# Designing a minibinder for a Tigriopus californicus rhodanese domain-containing protein

How can a small protein hold on to a surface that mixes nonpolar side chains with acidic and polar groups? This site on a rhodanese domain-containing protein from Tigriopus californicus, formed by part of a helix and nearby loops, poses that problem. Covering nonpolar atoms is generally favorable, but polar groups stripped of water need new partners.

Target sequence: MADYTYQDLHEAVVSGDAVVIDIRNKKELEETGQIPNSHCIPISCLEKAFKMDQDTFLQEYGFDKPAKETSRKLVVSDFKGQRVPEAVDLLKKSGYEDVRPYKGGFEDWKQHNGPIEQYR

Starting minibinder, 65 residues: QSYKLVKVIENEKGIILQLQWIERRGKYKPWLVYDKDGNIYMRSLGLYDTEEEAIEAWEKAVLEQ

Backbone model:
């Protein structure tokens, strides 16, 4: 299992090569900010979210449901990685074969002085 | 790298444009960047066909910041 490091994720975020899903709840993002261009889908909603059709997903989450055959990497992020293994398993069961954990999470991002987007 | 840094501009308020060329898209990607309380903040302003359009988007975002 190839975990993303800070450097891997920073490059992917800046280039647009990754879809980053933050599995924290919205209140956590409101308190800390988020990784730039990441999308909030709390772990409690994740299985339901990925069972939705594309139109419902887009309406609910404001971005396109990732295609399973896309070249963009699907990355899962948490605060410090405790919920990430469950999220990876859920996404793999939903048919996403190349799911990448960022186990260091937002804590690691901040420790490296990663840039922050304010949660809106 | 899947992008090249084309230009960096800082205005008088310390707000920065980091302008990227995204090779696989053939488009410019402007980032609005600023430092606040020891943290770096950045957000993407979209994708544009020309450098001039990307800079205009940044100038507009600075006024709204």
């Amino acid at each position: 299992m190839a975990d993303y490091t800070y450097q891997d994720l920073h490059e992917a975020v800046v280039s647009g090569d990754a879809v980053v899903i933050d599995i924290r709840n919205k209140k956590e993002l409101e308190e800390t900010g988020q990784i730039p261009n990441s999308h909030c889908i709390p772990i409690s909603c994740l299985e339901k979210a990925f069972k939705m059709d594309q139109d419902t997903f887009l309406q609910e989450y404001g971005f396109d449901k990732p295609a399973k055959e896309t070249s963009r990497k699907l990355v899962v992020s948490d605060f410090k990685g405790q919920r990430v293994p469950e999220a990876v398993d859920l996404l793999k069961k939903s048919g996403y074969e190349d799911v990448r954990p960022y186990k260091g999470g937002f804590e690691d991002w901040k420790q490296h002085n990663g840039p922050i987007e304010q949660y809106r | 790298q899947s992008y090249k840094l084309v230009k960096v501009i800082e205005n008088e308020k310390g707000i920065i444009l980091q302008l990227q060329w995204i090779e696989r898209r053939g488009k410019y990607k402007p980032w609005l960047v600023y430092d606040k309380d020891g943290n770096i903040y950045m957000r993407s302003l979209g994708l544009y066909d020309t450098e001039e359009e990307a800079i205009e988007a940044w100038e507009k975002a600075v006024l709204e910041q």

All structures and binding outcomes here are computed predictions, not laboratory measurements.

Each variant is made from the working design, the best binder so far, and compared with it. Residues belong to the binder unless marked as the target's. The starting design has no reliable placement on the target, so its residues have no assignable contacts.

1. What happens when the loop mutation Q1→N is combined with Y3→M, K29→N and S44→Q in strands 1, 3 and 4? Prediction: The modelled interface deteriorates. An aromatic ring and a positive charge are removed together, but without a settled pose neither loss can be blamed.

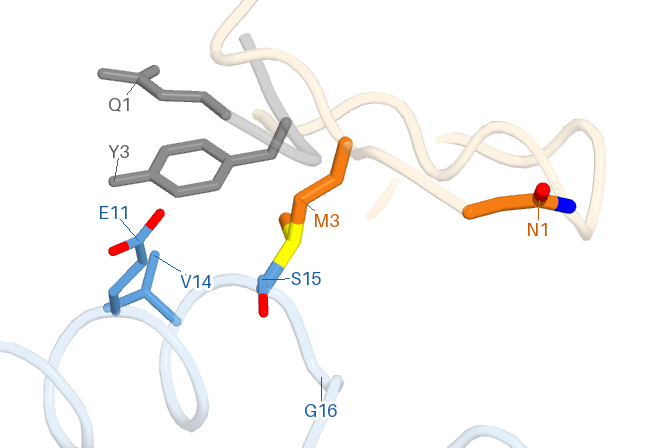
Y3→M and Q1→N are shown with target E11, V14, S15 and G16, with old side chains gray, new ones orange and target residues blue. Here and below, any dashes link polar atoms that lie close in one sampled model; only those that persist from model to model count as bonds in the text.

2. How does the binder respond to Y34→F, which removes a hydroxyl from strand 3? Prediction: Its modelled interface deteriorates. Since the ring remains, the hydroxyl may be useful, although no dependable contacts show how.

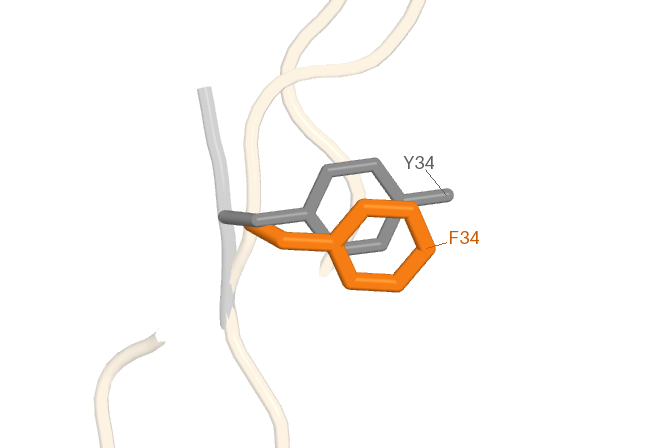
Y34→F is shown with the old binder laid onto the new pose and no target residue near enough to draw.

3. What follows from I22→S in strand 2, Y34→W in strand 3, and M42→L and R43→A in strand 4? Prediction: Together they make the modelled interface deteriorate. Size, polarity and charge all change, and the binder's placement stays uncertain.

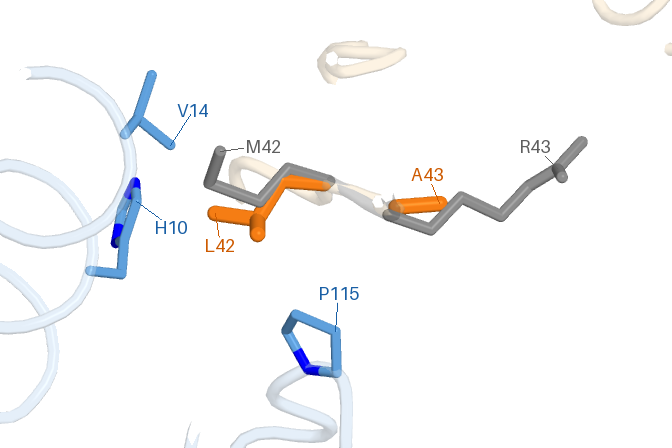
M42→L and R43→A appear with target H10, V14 and P115, the old binder overlaid on the new pose.

4. Does Y3→V, trading an aromatic ring for a small branched side chain in strand 1, make a difference? Prediction: The modelled interface is essentially unchanged, and the mutation is not kept. Valine generally suits strands, which may explain the tolerance, but no clear pose emerges.

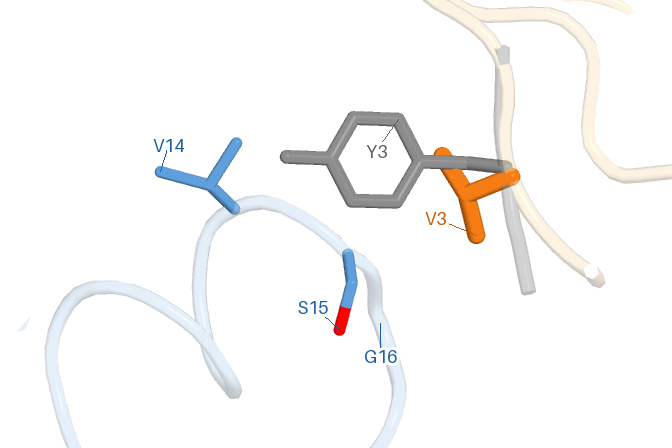
Y3→V appears with target V14, S15 and G16, the old binder overlaid on the new pose.

5. What if Y34→W in strand 3 accompanies M42→G and R43→K in strand 4? Prediction: The modelled interface deteriorates, with no settled pose. Glycine often destabilizes strands, but its effect cannot be separated from the others.

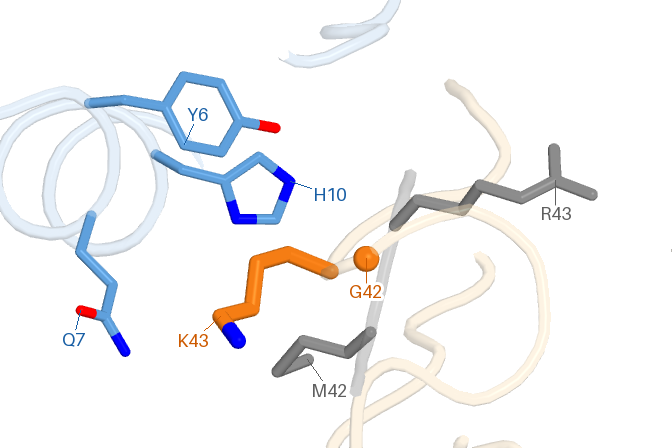
M42→G and R43→K appear with target Y6, Q7 and H10, the old binder overlaid on the new pose.

6. How do R24→L in a loop, Y34→F in strand 3 and Y41→E in strand 4 fare? Prediction: This variant's modelled interface deteriorates. Y34→F is unfavorable alone and may contribute, while the shift toward negative charge cannot be judged without reliable contacts.

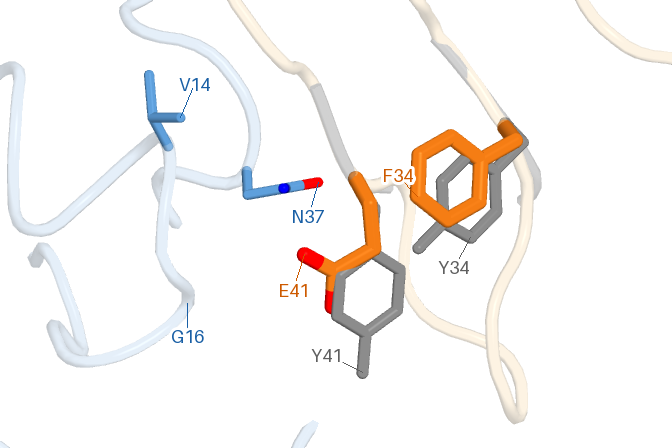
Y41→E and Y34→F appear with target V14, G16 and N37, the old binder overlaid on the new pose.

7. What comes of the loop mutations Q1→N and R24→W, together with Y41→L in strand 4? Prediction: The modelled interface deteriorates. Tryptophan and leucine offer nonpolar surface, yet neither finds a definite target partner.

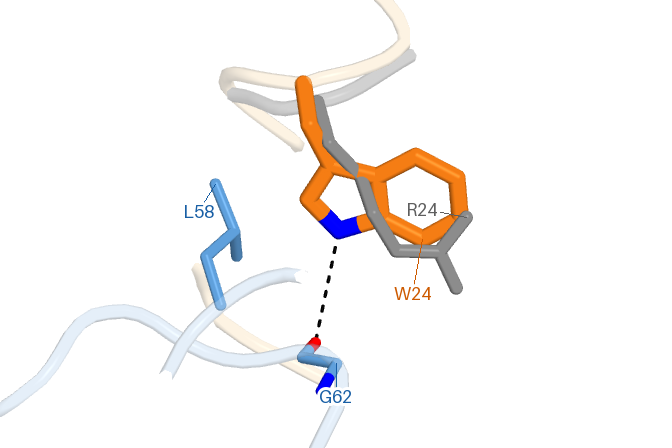
R24→W appears with target L58 and G62, the old binder overlaid on the new pose.

8. What is the effect of S2→H in a loop, plus M42→V and R43→Y in strand 4? Prediction: Although valine and tyrosine suit strands, the modelled interface deteriorates. The pose is too uncertain to supply a reason.

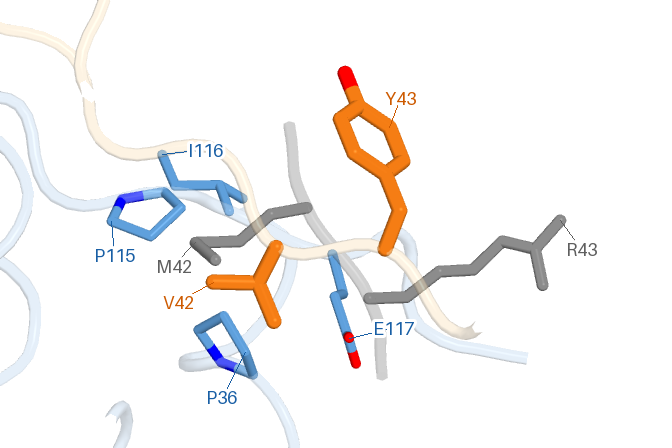
M42→V and R43→Y are drawn with target P36, P115, I116 and E117.

9. What happens with one mutation in each of strands 1 to 4: Y3→W, Q20→D, K29→Q and I40→V? Prediction: The modelled interface deteriorates. The binder becomes more negative, but no trustworthy contacts link that to the result.

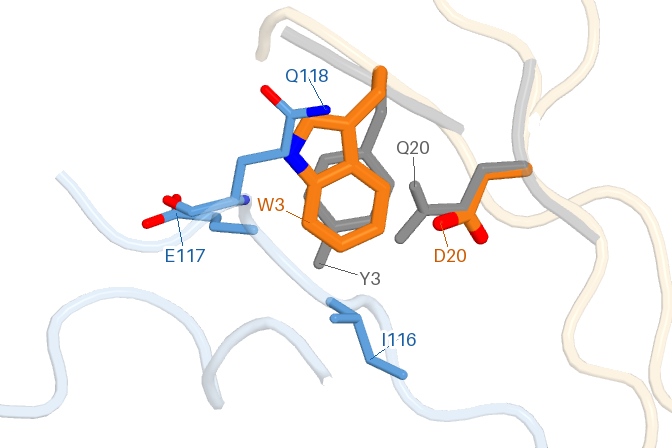
Y3→W and Q20→D appear with target I116, E117 and Q118, the old binder overlaid on the new pose.

10. How does N39→R, replacing a short amide with a long cation in strand 4, fare? Prediction: The modelled interface deteriorates, for no evident reason. Extra positive charge here does not settle the binder on the target.

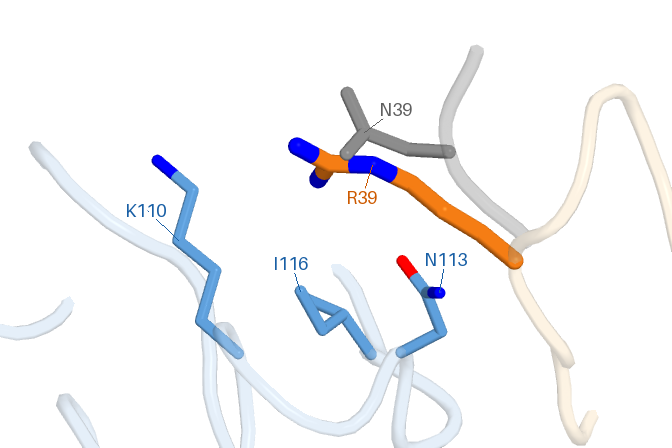
N39→R is drawn with target K110, N113 and I116.

11. What does Y41→E in strand 4 do by itself? Prediction: It makes the modelled interface deteriorate. The position may prefer an aromatic ring to a carboxylate, though there is no firm pose to confirm this.

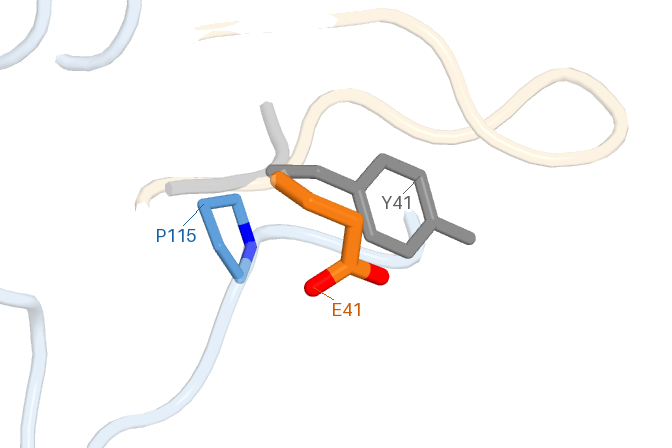
Y41→E appears with target P115, the old binder overlaid on the new pose.

12. What results from S2→A and R24→G in loops, with I40→A and R43→F in strand 4? Prediction: The modelled interface deteriorates and placement remains unresolved. Two arginines are lost, but no single cause can be identified.

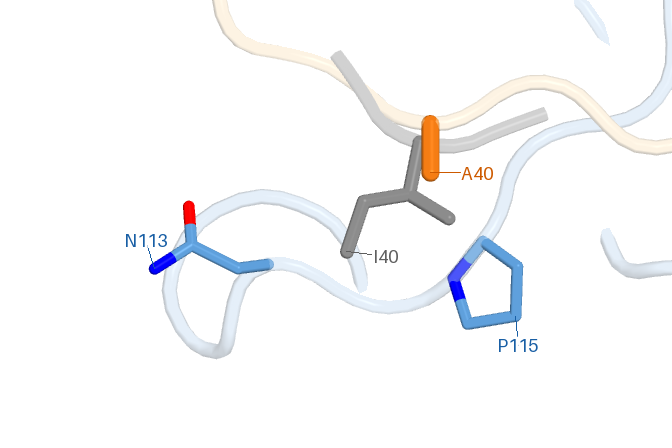
I40→A is drawn with target N113 and P115.

13. What if M42→F in strand 4 accompanies W58→Y and E59→K in the helix? Prediction: The modelled interface improves greatly, and this variant becomes the working design. The binder now has a defined pose, with F42 resting against target P115 and forming a backbone-to-backbone hydrogen bond with target I116. Aromatic rings pair well with proline, and neither Y58 nor K59 steadily touches the target. F42 is therefore a plausible contributor, but the helix mutations could act indirectly, so credit belongs to the set.

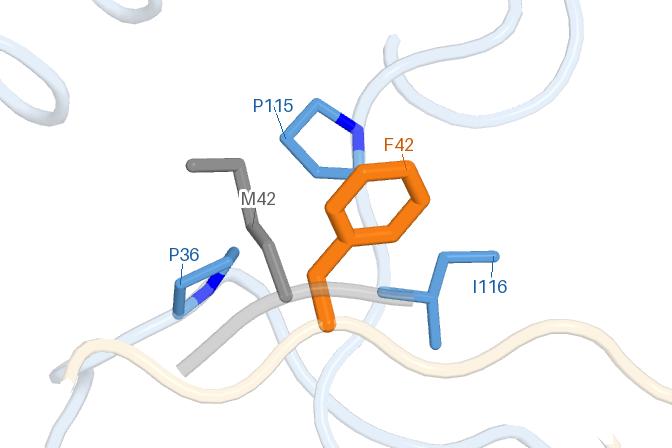
M42→F is drawn with target P36, P115 and I116.

14. Loop residue R25 hydrogen-bonds to the backbone of target S15 and G16 and forms a salt bridge with target D17. What does R25→K do? Prediction: The modelled interface deteriorates sharply, and the defined pose is lost. Lysine keeps the charge but lacks arginine's broad array of hydrogen-bond donors, which may matter in this particular sequence.

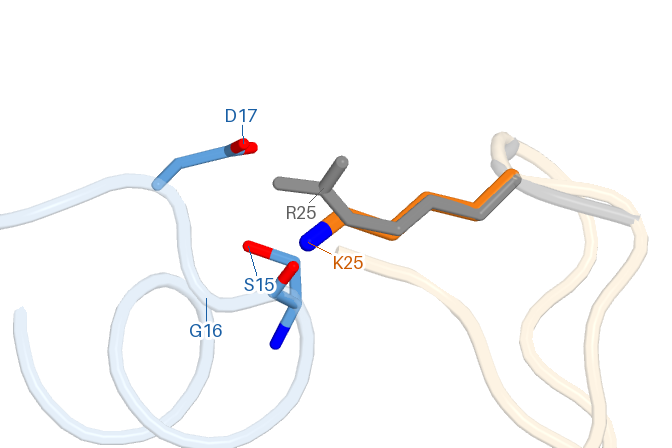
R25→K appears with target S15, G16 and D17, the variant overlaid on the earlier design's pose.

15. F42 in strand 4 lies against target P115 and bonds to the backbone of target I116. How does F42→W fare? Prediction: The modelled interface deteriorates severely, leaving no reliable pose. The larger indole may be unable to fit against the proline while keeping the two backbones aligned.

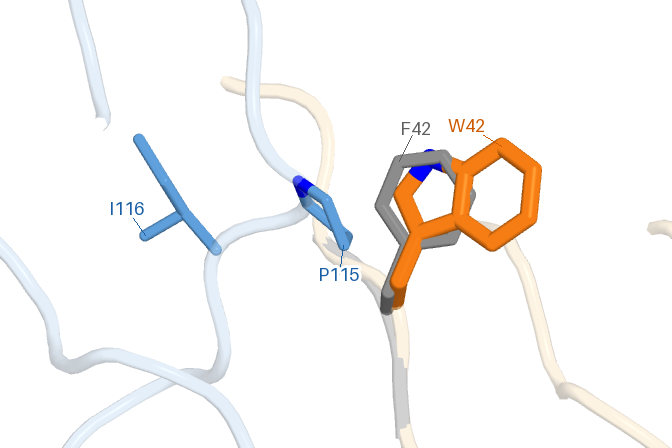
F42→W appears with target P115 and I116, the variant overlaid on the earlier design's pose.

16. Q20 in strand 2 only grazes target V14. What follows from Q20→Y? Prediction: The modelled interface improves, and the working design takes on Y20. Its ring presses against target V14, probably covering that nonpolar side chain better than an amide can. Elsewhere, Y3 gains a hydrogen bond to target H10 and contact with target E11, while K29 loses its packing against target V14.

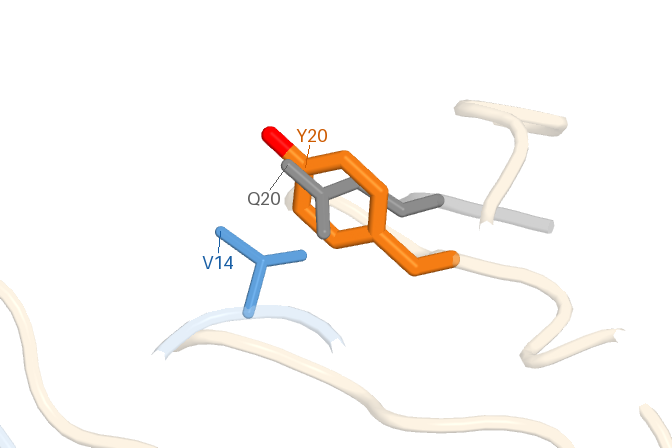
Q20→Y is drawn with target V14.

17. S44 in strand 4 makes only slight contact with target N37. What is the effect of S44→R? Prediction: The modelled interface deteriorates greatly, and the binder's placement becomes uncertain. There may be too little room here for a long side chain.

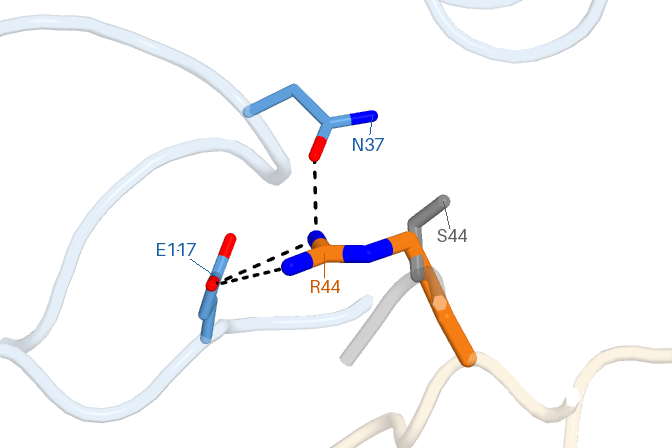
S44→R is drawn with target N37 and E117.

18. V8 in strand 1 and Y48 in a loop have no steady target contacts. Loop residue R25 engages target S15, G16 and D17, while K29 in strand 3 hydrogen-bonds to the backbone of target V13 and V14. What do V8→E, R25→K, K29→A and Y48→F do together? Prediction: The modelled interface improves, and all four enter the working design. K25 keeps the backbone hydrogen bonds and salt bridge but not arginine's packing against target G16. A29 just brushes target V14, and E8 and F48 make no steady contact. Elsewhere, W31 gains packing against target V14, S2 and S44 gain hydrogen bonds to target S15 and N37 respectively, and R43 is no longer near the like-charged target R120. A smaller residue 29 may let the sheet settle differently, but no mutation is isolated. Since R25→K alone is strongly unfavorable, its effect appears to depend on the surrounding sequence.

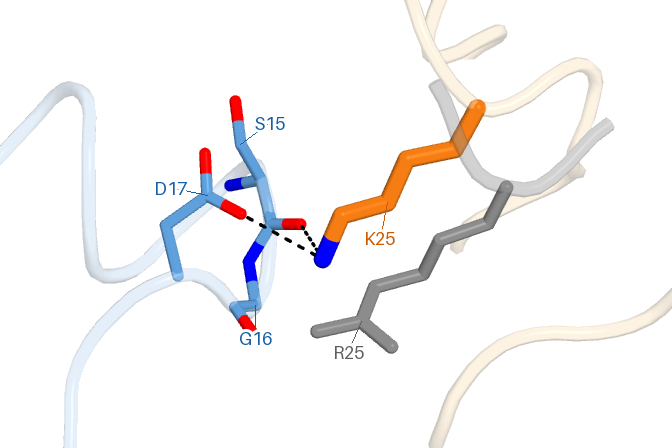
R25→K is drawn with target S15, G16 and D17.

19. Y3 in strand 1 hydrogen-bonds to target H10 and lies against target E11 and V14. What happens with Y3→N? Prediction: The modelled interface deteriorates, so Y3 stays. N3 still touches target V14 and bonds to the backbone of target E11, but the bond to target H10 disappears, as do those from S2 to target E11 and S15. In this pose, tyrosine's reach probably helps position the start of the chain.

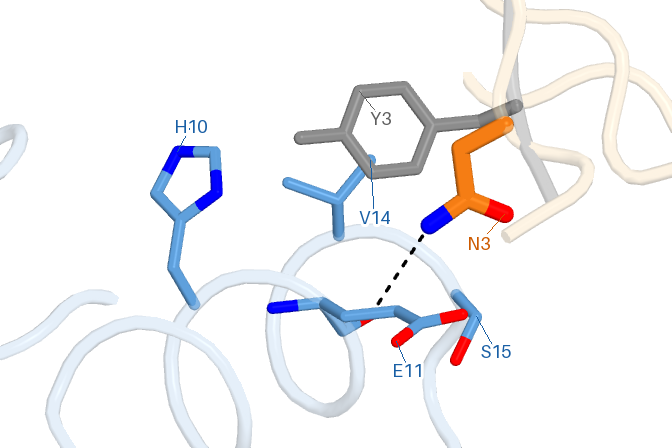
Y3→N is drawn with target H10, E11, V14 and S15.

The best design overall is variant 18, whose modelled interface is confidently placed and greatly improved over the start. It carries V8→E, Q20→Y, R25→K, K29→A, M42→F, Y48→F, W58→Y and E59→K.

Final sequence: QSYKLVKEIENEKGIILQLYWIERKGKYAPWLVYDKDGNIYFRSLGLFDTEEEAIEAYKKAVLEQ

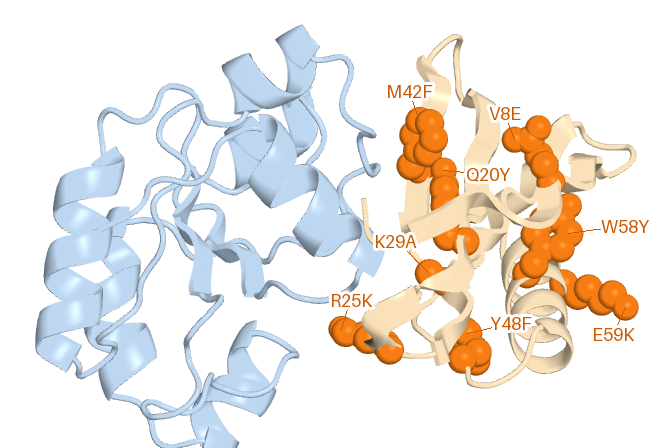
The final complex shows the target in pale blue and the binder in pale orange, with side chains that differ from the start as orange spheres.

What does this target want from a binder? The predictions favor aromatic and nonpolar cover for target V14, supplied by Y3, Y20, I22 and W31, with W31 also reaching target V13 and P36. Along strand 4, they favor phenylalanine at 42, meeting target P115 and pairing with the backbone of target I116, and tyrosine at 41, against target I116 and Q118.

Polar contacts complete the predicted interface. Positive side chains at 24 and 25 pair with target D17. Hydroxyl-bearing residues supply hydrogen bonds: S2 to target E11 and S15, Y3 to target H10, Y34 to target Q118, and S44 to target N37.

The predictions argue against tryptophan at 42, arginine at 44 and asparagine at 3. With less structural support, they also disfavor phenylalanine at 34, arginine at 39 and glutamate at 41. Arginine and lysine at 25 should not be assumed interchangeable, since lysine is tolerated only alongside other mutations.